Student: What surface of the target does this antibody cover?

Tutor: It covers several strands and their neighbouring loops on a MATH domain-containing protein from Mirini, a patch that mixes charged and nonpolar side chains. All structures and outcomes here are computational predictions, so real binding may differ.

Student: Here is the target: MEFLDYTWILTSKDLVESNQTLRSLSFRADTHGNLNATWFLKLYPKGHEGAEEGFCPIYLMCEETNIYPLEVSYFFTLTNRNAPENIVAKDTNVFEAGRGWGTQKLIELPRVLNPENGFLQRGRIYIKTELSYTLQKQTKWPVRPTAT

And here is the starting antibody Fv: VH: DVQLQESGPSLVKPSQTLSLTCSVTGDSIDSDHVSWIRKFPGNRLEYMGYVLDSGKTYYNPSLKSRISITRDTSKNQYYLDLNSVTTEDTATYYCANLVGDYWGQGTLVTVSA VL: DIVLTQSPATLSVTPGNSVSLSCRASQSVRSGLHWYQQKSHESPRLLIKAASQSVSGIPSRFSGSGSGTDFTLSINSVETEDFGMYFCQQPSSRPRTFGGGTKLEIK

Co-folded model of the target and the binder:
């Protein structure tokens, strides 16, 4: 099992003033030469068709991968200054290049923008994303004998 | 719901450049990675290439010196250019998202003198 | 390039009967194999992904199996709307490639 984390830092201005989707920096999951996958986060500050009003959907996007199918368990954590108030969403899905999965209910904009709720810390919100995956091997091809 | 639609000329002369546009409408998280695929007479399909959300491109080596895929993200349009066409490039051309669950209707392009 | 070989090239079937379509890869693609349907004058439609995973909106009579190099699409109780072309496609190795197709036609 392998895992990766990434924290995306956004300002209240990013959330309020953007009329288009927001894209994080790309981040990579490199494993001992077996998996090479590139990820990014995509956020809809104004929602999308099918999204609940007042929410900013967020998606984990697979940009590239050398392995398919790639089953990934992922967590999104919207960090609160009071840790028991963190909001967590998790799921497990199969990714391929060009596939995204996510949640529509992590970020409720009016709740997050109210400083009394503890998600906005010095004008910023923090979205931690954690990925874990198990690589399926299909390796019954003849190779040179190993010592064991 | 996402819709892809190809547009461009239906007839191109040999040695010219074939230029097609894929217009993407609707709201889908998976529509930022776009592929071009063509179907030859006789039902053979060829994966021509694709462009990622980052703008990075991948081309089929059989077309590498002739193909260019570009995009205009402000218009949500993707462009295929295929240089120096011959009659062997006569095909129905499709755009699709990279995952393959949204396809355009396809456009027949005939290369003929 | 990974060559995908589909057989048979043509399959005649009476509606209500079941069929199996074969796709063989020249190299292992693990479970990274998709199945598409294409009817006359339509665009391809994704039926099965990753060898055996269902796709939303696709009838349950379609199922896929296999891994490595040998793959099968099964259609239980073929309906008249199922006639057309079927293609396998691998997204695992560049360039991405398609099989030559199997035509499913009414007997």
């Amino acid at each position: 099992m392998e895992f990766l984390d990434y924290t995306w830092i956004l300002t209240s201005k990013d959330l309020v003033e953007s009329n288009q989707t927001l894209r994080s920096l790309s981040f990579r999951a490199d494993t001992h030469g077996n998996l090479n996958a590139t990820w990014f986060l995509k956020l809809y500050p104004k929602g999308h068709e099918g999204a609940e009003e007042g929410f900013c959907p967020i998606y984990l996007m697979c940009e590239e991968t050398n392995i398919y199918p790639l089953e990934v368990s992922y967590f999104f954590t919207l960090t609160n200054r009071n840790a028991p108030e963190n909001i967590v969403a998790k799921d497990t899905n199969v990714f391929e290049a060009g596939r995204g999965w996510g949640t529509q209910k992590l970020i409720e904009l009016p709740r997050v923008l109210n400083p009394e709720n503890g998600f906005l810390q010095r004008g910023r919100i923090y979205i931690k994303t954690e990925l874990s995956y198990t690589l399926q091997k299909q390796t019954k091809w003849p190779v040179r004998p190993t010592a064991t | 719901d996402v819709q892809l639609q190809e547009s461009g000329p239906s007839l191109v002369k040999p040695s010219q450049t074939l230029s097609l546009t894929c217009s993407v409408t609707g709201d889908s998280i998976d529509s930022d990675h776009v592929s071009w695929i063509r179907k030859f007479p006789g039902n053979r399909l060829e994966y021509m290439g694709y462009v990622l959300d980052s703008g990075k491109t991948y081309y089929n080596p059989s077309l590498k010196s002739r193909i260019s895929i570009t995009r205009d993200t402000s218009k949500n349009q993707y462009y295929l250019d295929l240089n120096s066409v011959t009659t062997e490039d006569t095909a129905t051309y499709y755009c699709a998202n990279l995952v393959g669950d949204y396809w355009g209707q396809g456009t027949l392009v005939t290369v003929s003198a | 390039d990974i060559v995908l070989t589909q057989s048979p090239a043509t399959l005649s079937v009476t509606p209500g009967n079941s069929v199996s379509l074969s796709c063989r890869a020249s190299q292992s693609v693990r479970s990274g194999l998709h199945w598409y349907q294409q009817k006359s004058h339509e665009s391809p439609r994704l039926l099965i992904k990753a060898a055996s995973q269902s796709v939303s909106g696709i009838p349950s009579r379609f199922s896929g199996s296999g891994s490595g190099t040998d793959f099968t699409l099964s259609i239980n109780s073929v309906e008249t709307e199922d006639f057309g072309m079927y293609f396998c496609q691998q997204p695992s190795s560049r360039p991405r490639t398609f099989g030559g197709g199997t035509k499913l036609e009414i007997k």

Numbering is sequential along each chain, and residues without a chain label are the target's. The first round pairs heavy-chain I29V with light-chain A50M. The isoleucine packs on Y44, Y59 and G100, its backbone hydrogen-bonding to K42; the alanine touches Y68 and P69.

Tutor: Computed binding holds level, so the parent sequence stays. The valine trades Y44 for M61, and the methionine trades P69 for E96, apparently even exchanges.

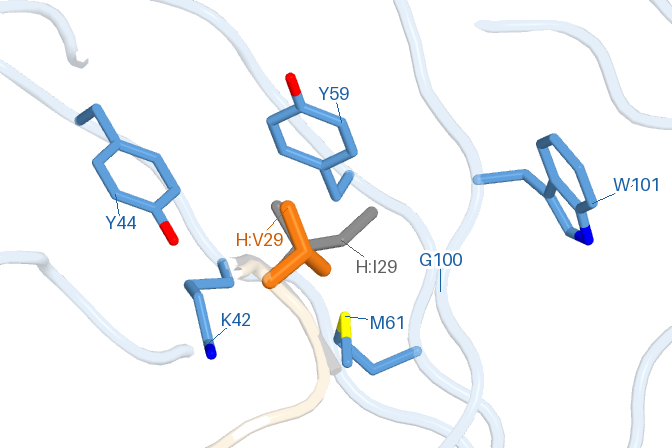
Heavy-chain I29V near K42, Y59 and M61, with the old side chain gray, the new orange and target residues blue. Dashes in these pictures mark polar contacts in a single prediction; the text counts only contacts that most of the models share.

Student: What about heavy-chain I29L/L98V? The original leucine at 98 rests on A97.

Tutor: Computed binding goes down. The valine still reaches A97, but the new leucine keeps only Y59 and M61 as partners, and neighbouring heavy-chain D30 loses its hydrogen bond to G100. That loop may sit less well, though either edit could be responsible.

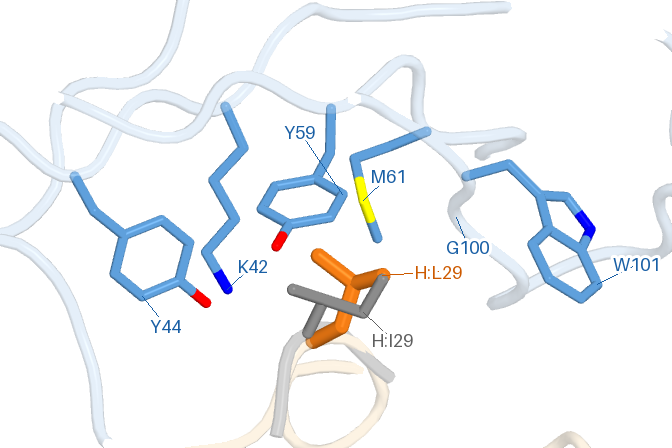
Heavy-chain I29L beside K42, Y59, M61 and G100.

Student: Heavy-chain L52G removes a side chain lying against E63 and E64.

Tutor: There is little change in computed binding, and the parent sequence stands. Glycine makes no lasting contact and nearby polar links disappear, but heavy-chain Y50 gains a hydrogen bond to E64, perhaps compensating.

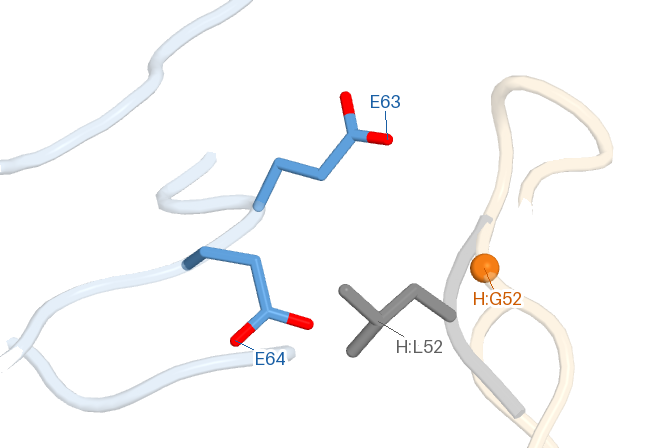
Heavy-chain L52G next to E63 and E64.

Student: And light-chain S31D, where the serine touches P69?

Tutor: Down goes computed binding. The variant has no reliable placement, so contacts cannot explain it. Possibly a charge is costly against nonpolar proline.

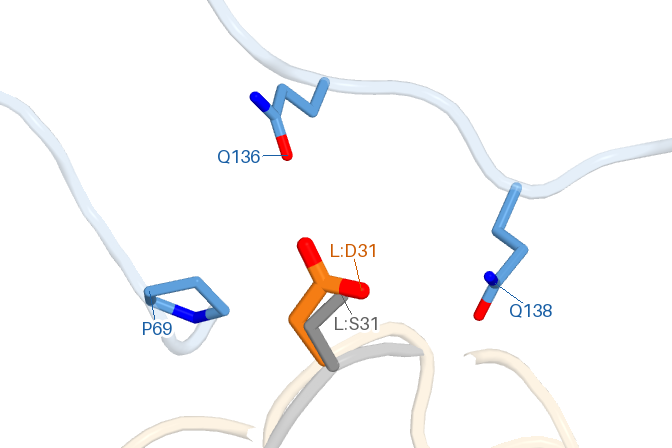
Light-chain S31D overlaid on the parent's pose, near P69, Q136 and Q138.

Student: Next, heavy-chain V99E comes with light-chain R30S. The valine packs on E96, G98 and R99, the arginine on Q138.

Tutor: Computed binding goes down sharply, again without a trustworthy pose. Glutamate might be repelled by E96, but the edits cannot be separated.

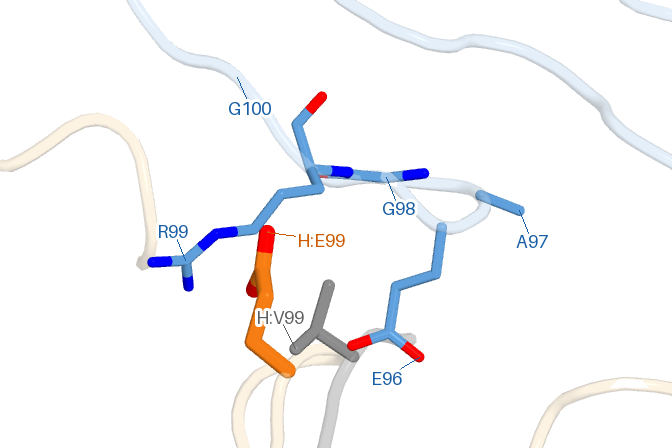
Heavy-chain V99E beside the target's E96 to G100.

Student: What does heavy-chain I29V do alone, against K42, Y44, Y59 and G100?

Tutor: It leaves computed binding about the same and is not kept. Valine preserves the K42 bond and packs on Y59, M61 and G100, probably because it branches near the backbone as isoleucine does.

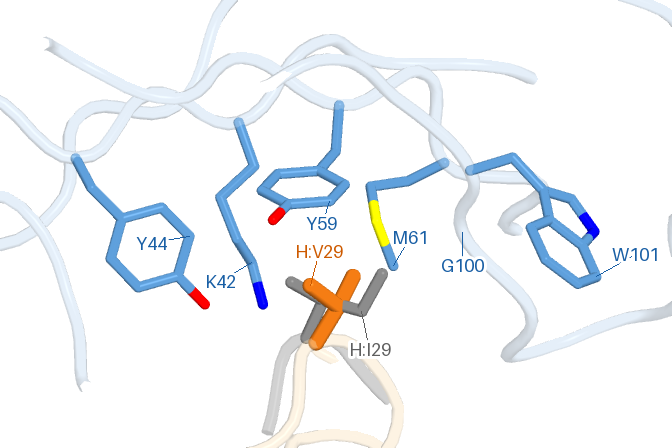
Heavy-chain I29V among K42, Y44, Y59, M61 and G100.

Student: In light-chain G32D/K49Y, the glycine only grazes Y68 and P69, and the lysine sits near the like charge of R99.

Tutor: The pair sends computed binding down. Aspartate meets Y68 and tyrosine packs on R99, but heavy-chain contacts with R99 and E63 are lost. Those losses may outweigh any relief from repulsion.

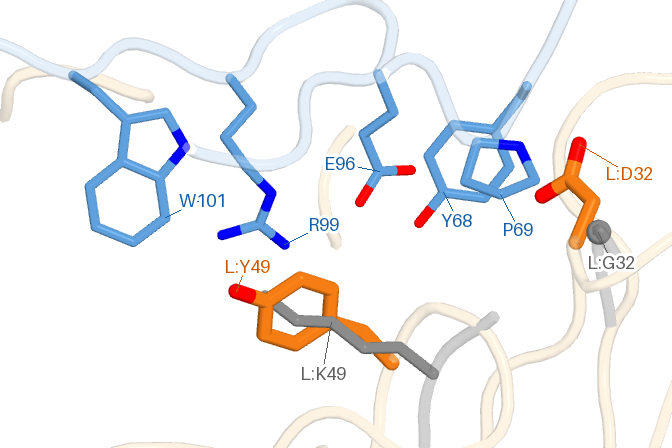
Light-chain G32D/K49Y near Y68, P69 and R99.

Student: Heavy-chain D53F replaces an aspartate that packs on R23 and F40 and forms a salt bridge with R23.

Tutor: Computed binding goes up, making this the parent sequence. The ring packs on both residues, while heavy-chain D32 takes over the salt bridge and heavy-chain D27 gains a hydrogen bond to Y44. The design plausibly wins aromatic packing without leaving R23 unpaired.

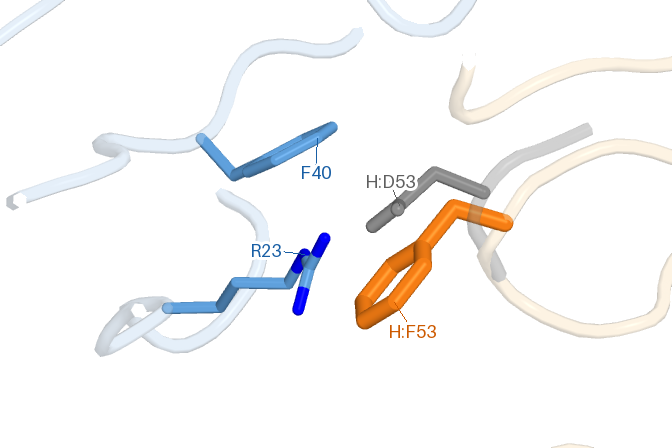
Heavy-chain D53F against R23 and F40.

Student: And heavy-chain I29F? The isoleucine now packs on Y59, M61 and G100, still bonded to K42.

Tutor: That takes computed binding a long way down. Phenylalanine keeps those packing partners, but the backbone bond moves from K42 to Y44, suggesting that its bulk displaces the loop.

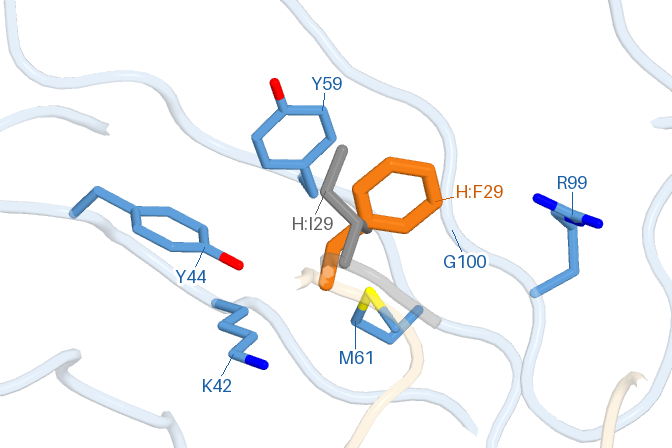
Heavy-chain I29F near K42, Y44, Y59 and M61.

Student: This round joins heavy-chain L98F and light-chain S92G. The leucine contacts A97; the serine just brushes Y68.

Tutor: Computed binding goes down. The ring stays on A97, the glycine has no stable partner, and the antibody shifts, swapping a light-chain H34 hydrogen bond to E96 for a light-chain K49 salt bridge. Crowding by the ring is one possible cause.

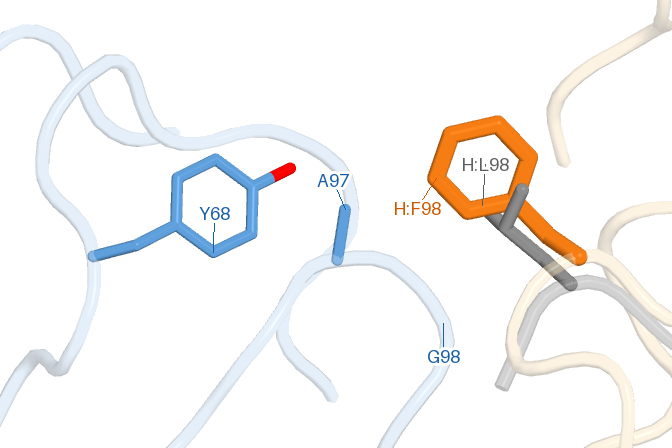
Heavy-chain L98F, with Y68, A97 and G98.

Student: How about heavy-chain Y58H/V99A? The tyrosine hydrogen-bonds to E64, and the valine lies against E96, G98 and R99.

Tutor: Up goes computed binding, and both edits join the parent sequence. Histidine retains the E64 bond, alanine only skims the target, and heavy-chain L98 reaches G98. A smaller side chain may let the loop settle closer, though neither edit can be credited alone.

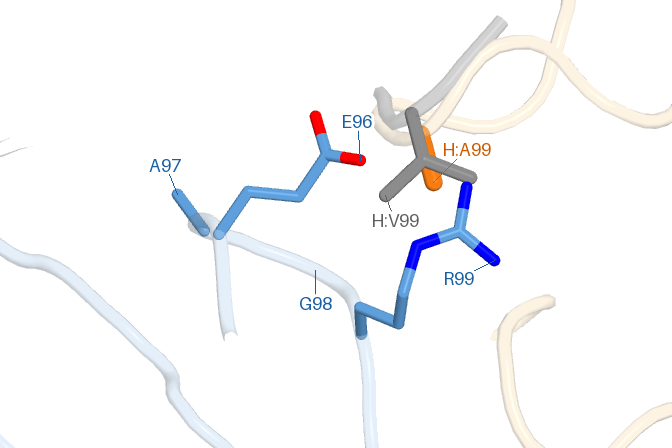
Heavy-chain V99A facing E96, A97, G98 and R99.

Student: What does heavy-chain I29F do in this background, where the isoleucine has the same partners as before?

Tutor: Computed binding goes down steeply here too. The ring touches Y59 and M61 but loses G100 and the K42 bond, again suggesting a poor fit.

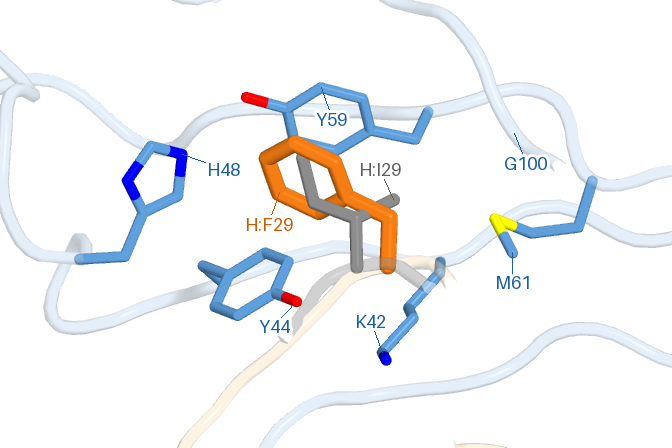
Heavy-chain I29F amid K42, Y59, M61 and G100.

Student: Heavy-chain H33A trims a histidine that rests on G98.

Tutor: With it, computed binding goes up, and the edit is carried forward. Alanine hardly reaches G98, but heavy-chain F53 now packs on F40 and M61, exchanging its packing on R23 for a backbone hydrogen bond. Removing the histidine probably makes room for that ring.

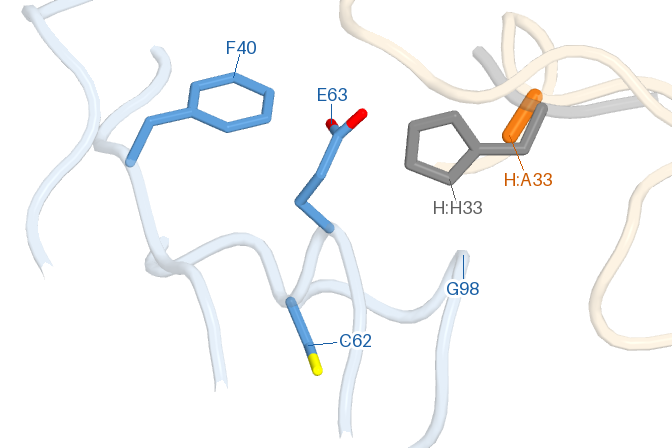
Heavy-chain H33A near F40, C62, E63 and G98.

Student: Heavy-chain F53D/A99V restores two starting residues. The phenylalanine touches F40, M61, C62, E63 and G98, with backbone bonds to R23 and E63; the alanine skims E96 through R99.

Tutor: Computed binding is roughly unchanged, so the parent sequence remains. The antibody shifts: aspartate packs on R23 and F40, valine on G98 and R99, and heavy-chain S31 bonds to the G98 backbone. This alternative fit seems to compensate, so the ring's advantage may depend on its surroundings.

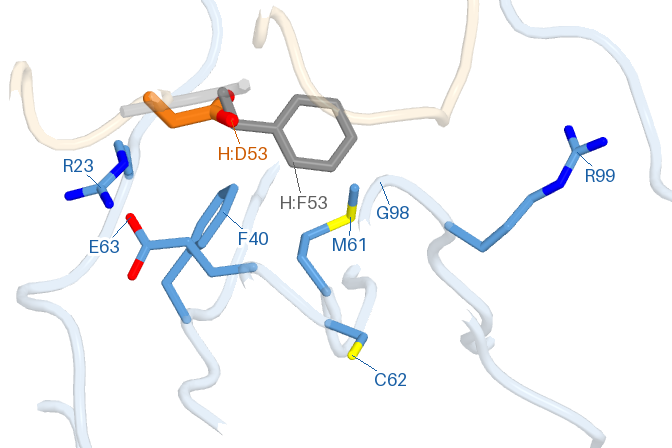
Heavy-chain F53D near R23, F40 and M61.

Student: And heavy-chain S28T, whose serine is at the fringe of K42 and Y44?

Tutor: Computed binding stays about level, and the edit is dropped. Threonine's backbone hydrogen-bonds to Y44, but its extra methyl apparently adds little.

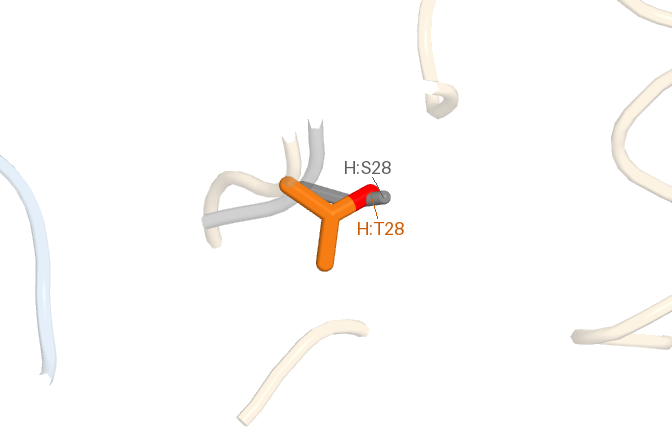
Heavy-chain S28T, with no target residue close enough to draw.

Student: Heavy-chain A99Q lengthens the alanine that lightly touches E96 through R99.

Tutor: The result is that computed binding goes far down. Glutamine hydrogen-bonds to the backbone of A97 and G98, but the antibody moves, and heavy-chain F53 loses its R23 bond and M61 packing. The longer side chain likely forces that shift.

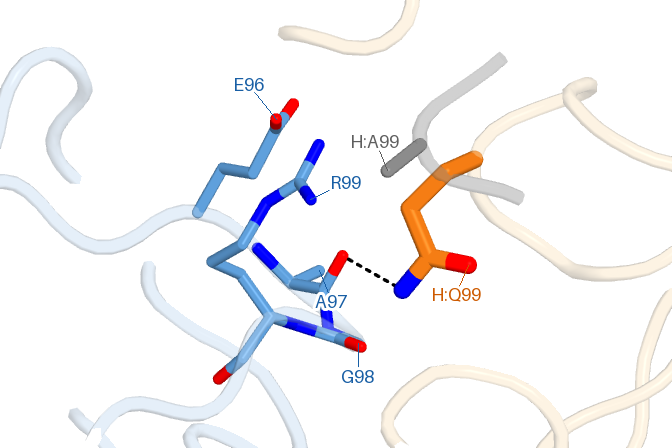
Heavy-chain A99Q against E96, A97, G98 and R99.

Student: Which design comes out best overall?

Tutor: Heavy-chain H33A/D53F/Y58H/V99A, with a confidently modelled interface and computed binding far above the start: VH: DVQLQESGPSLVKPSQTLSLTCSVTGDSIDSDAVSWIRKFPGNRLEYMGYVLFSGKTHYNPSLKSRISITRDTSKNQYYLDLNSVTTEDTATYYCANLAGDYWGQGTLVTVSA VL: DIVLTQSPATLSVTPGNSVSLSCRASQSVRSGLHWYQQKSHESPRLLIKAASQSVSGIPSRFSGSGSGTDFTLSINSVETEDFGMYFCQQPSSRPRTFGGGTKLEIK

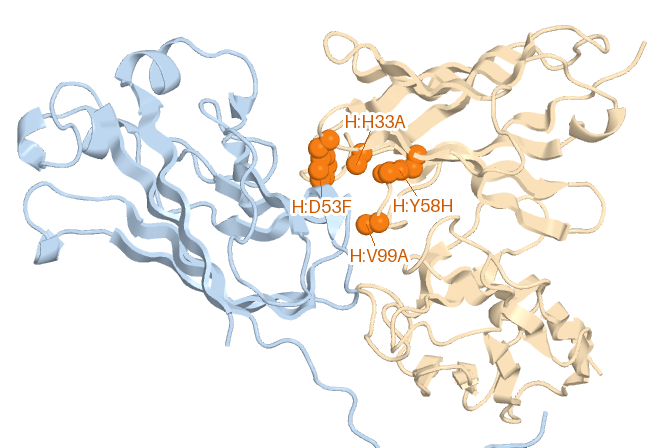
The final complex, with the target pale blue, the binder pale orange and changed side chains as orange spheres.

Student: So what does this target want from a binder?

Tutor: The predictions favor isoleucine or valine at heavy-chain 29, packed on Y59, M61 and G100 with a backbone bond to K42. They favor alanine at heavy-chain 33 and a small nonpolar residue at heavy-chain 99, both near G98. Phenylalanine at heavy-chain 53 suits F40 and M61, though aspartate with valine at heavy-chain 99 does about as well.

Around these, heavy-chain D30, D32 and D101 pair with the basic R23, K42 and R99, while heavy-chain S54, K56 and H58 offer hydrogen bonds or positive charge to E63 and E64. Light-chain H34, A50 and P91 cover Y68.

The predictions disfavor phenylalanine at heavy-chain 29, long polar side chains at heavy-chain 99, and aspartate at light-chain 31 beside P69.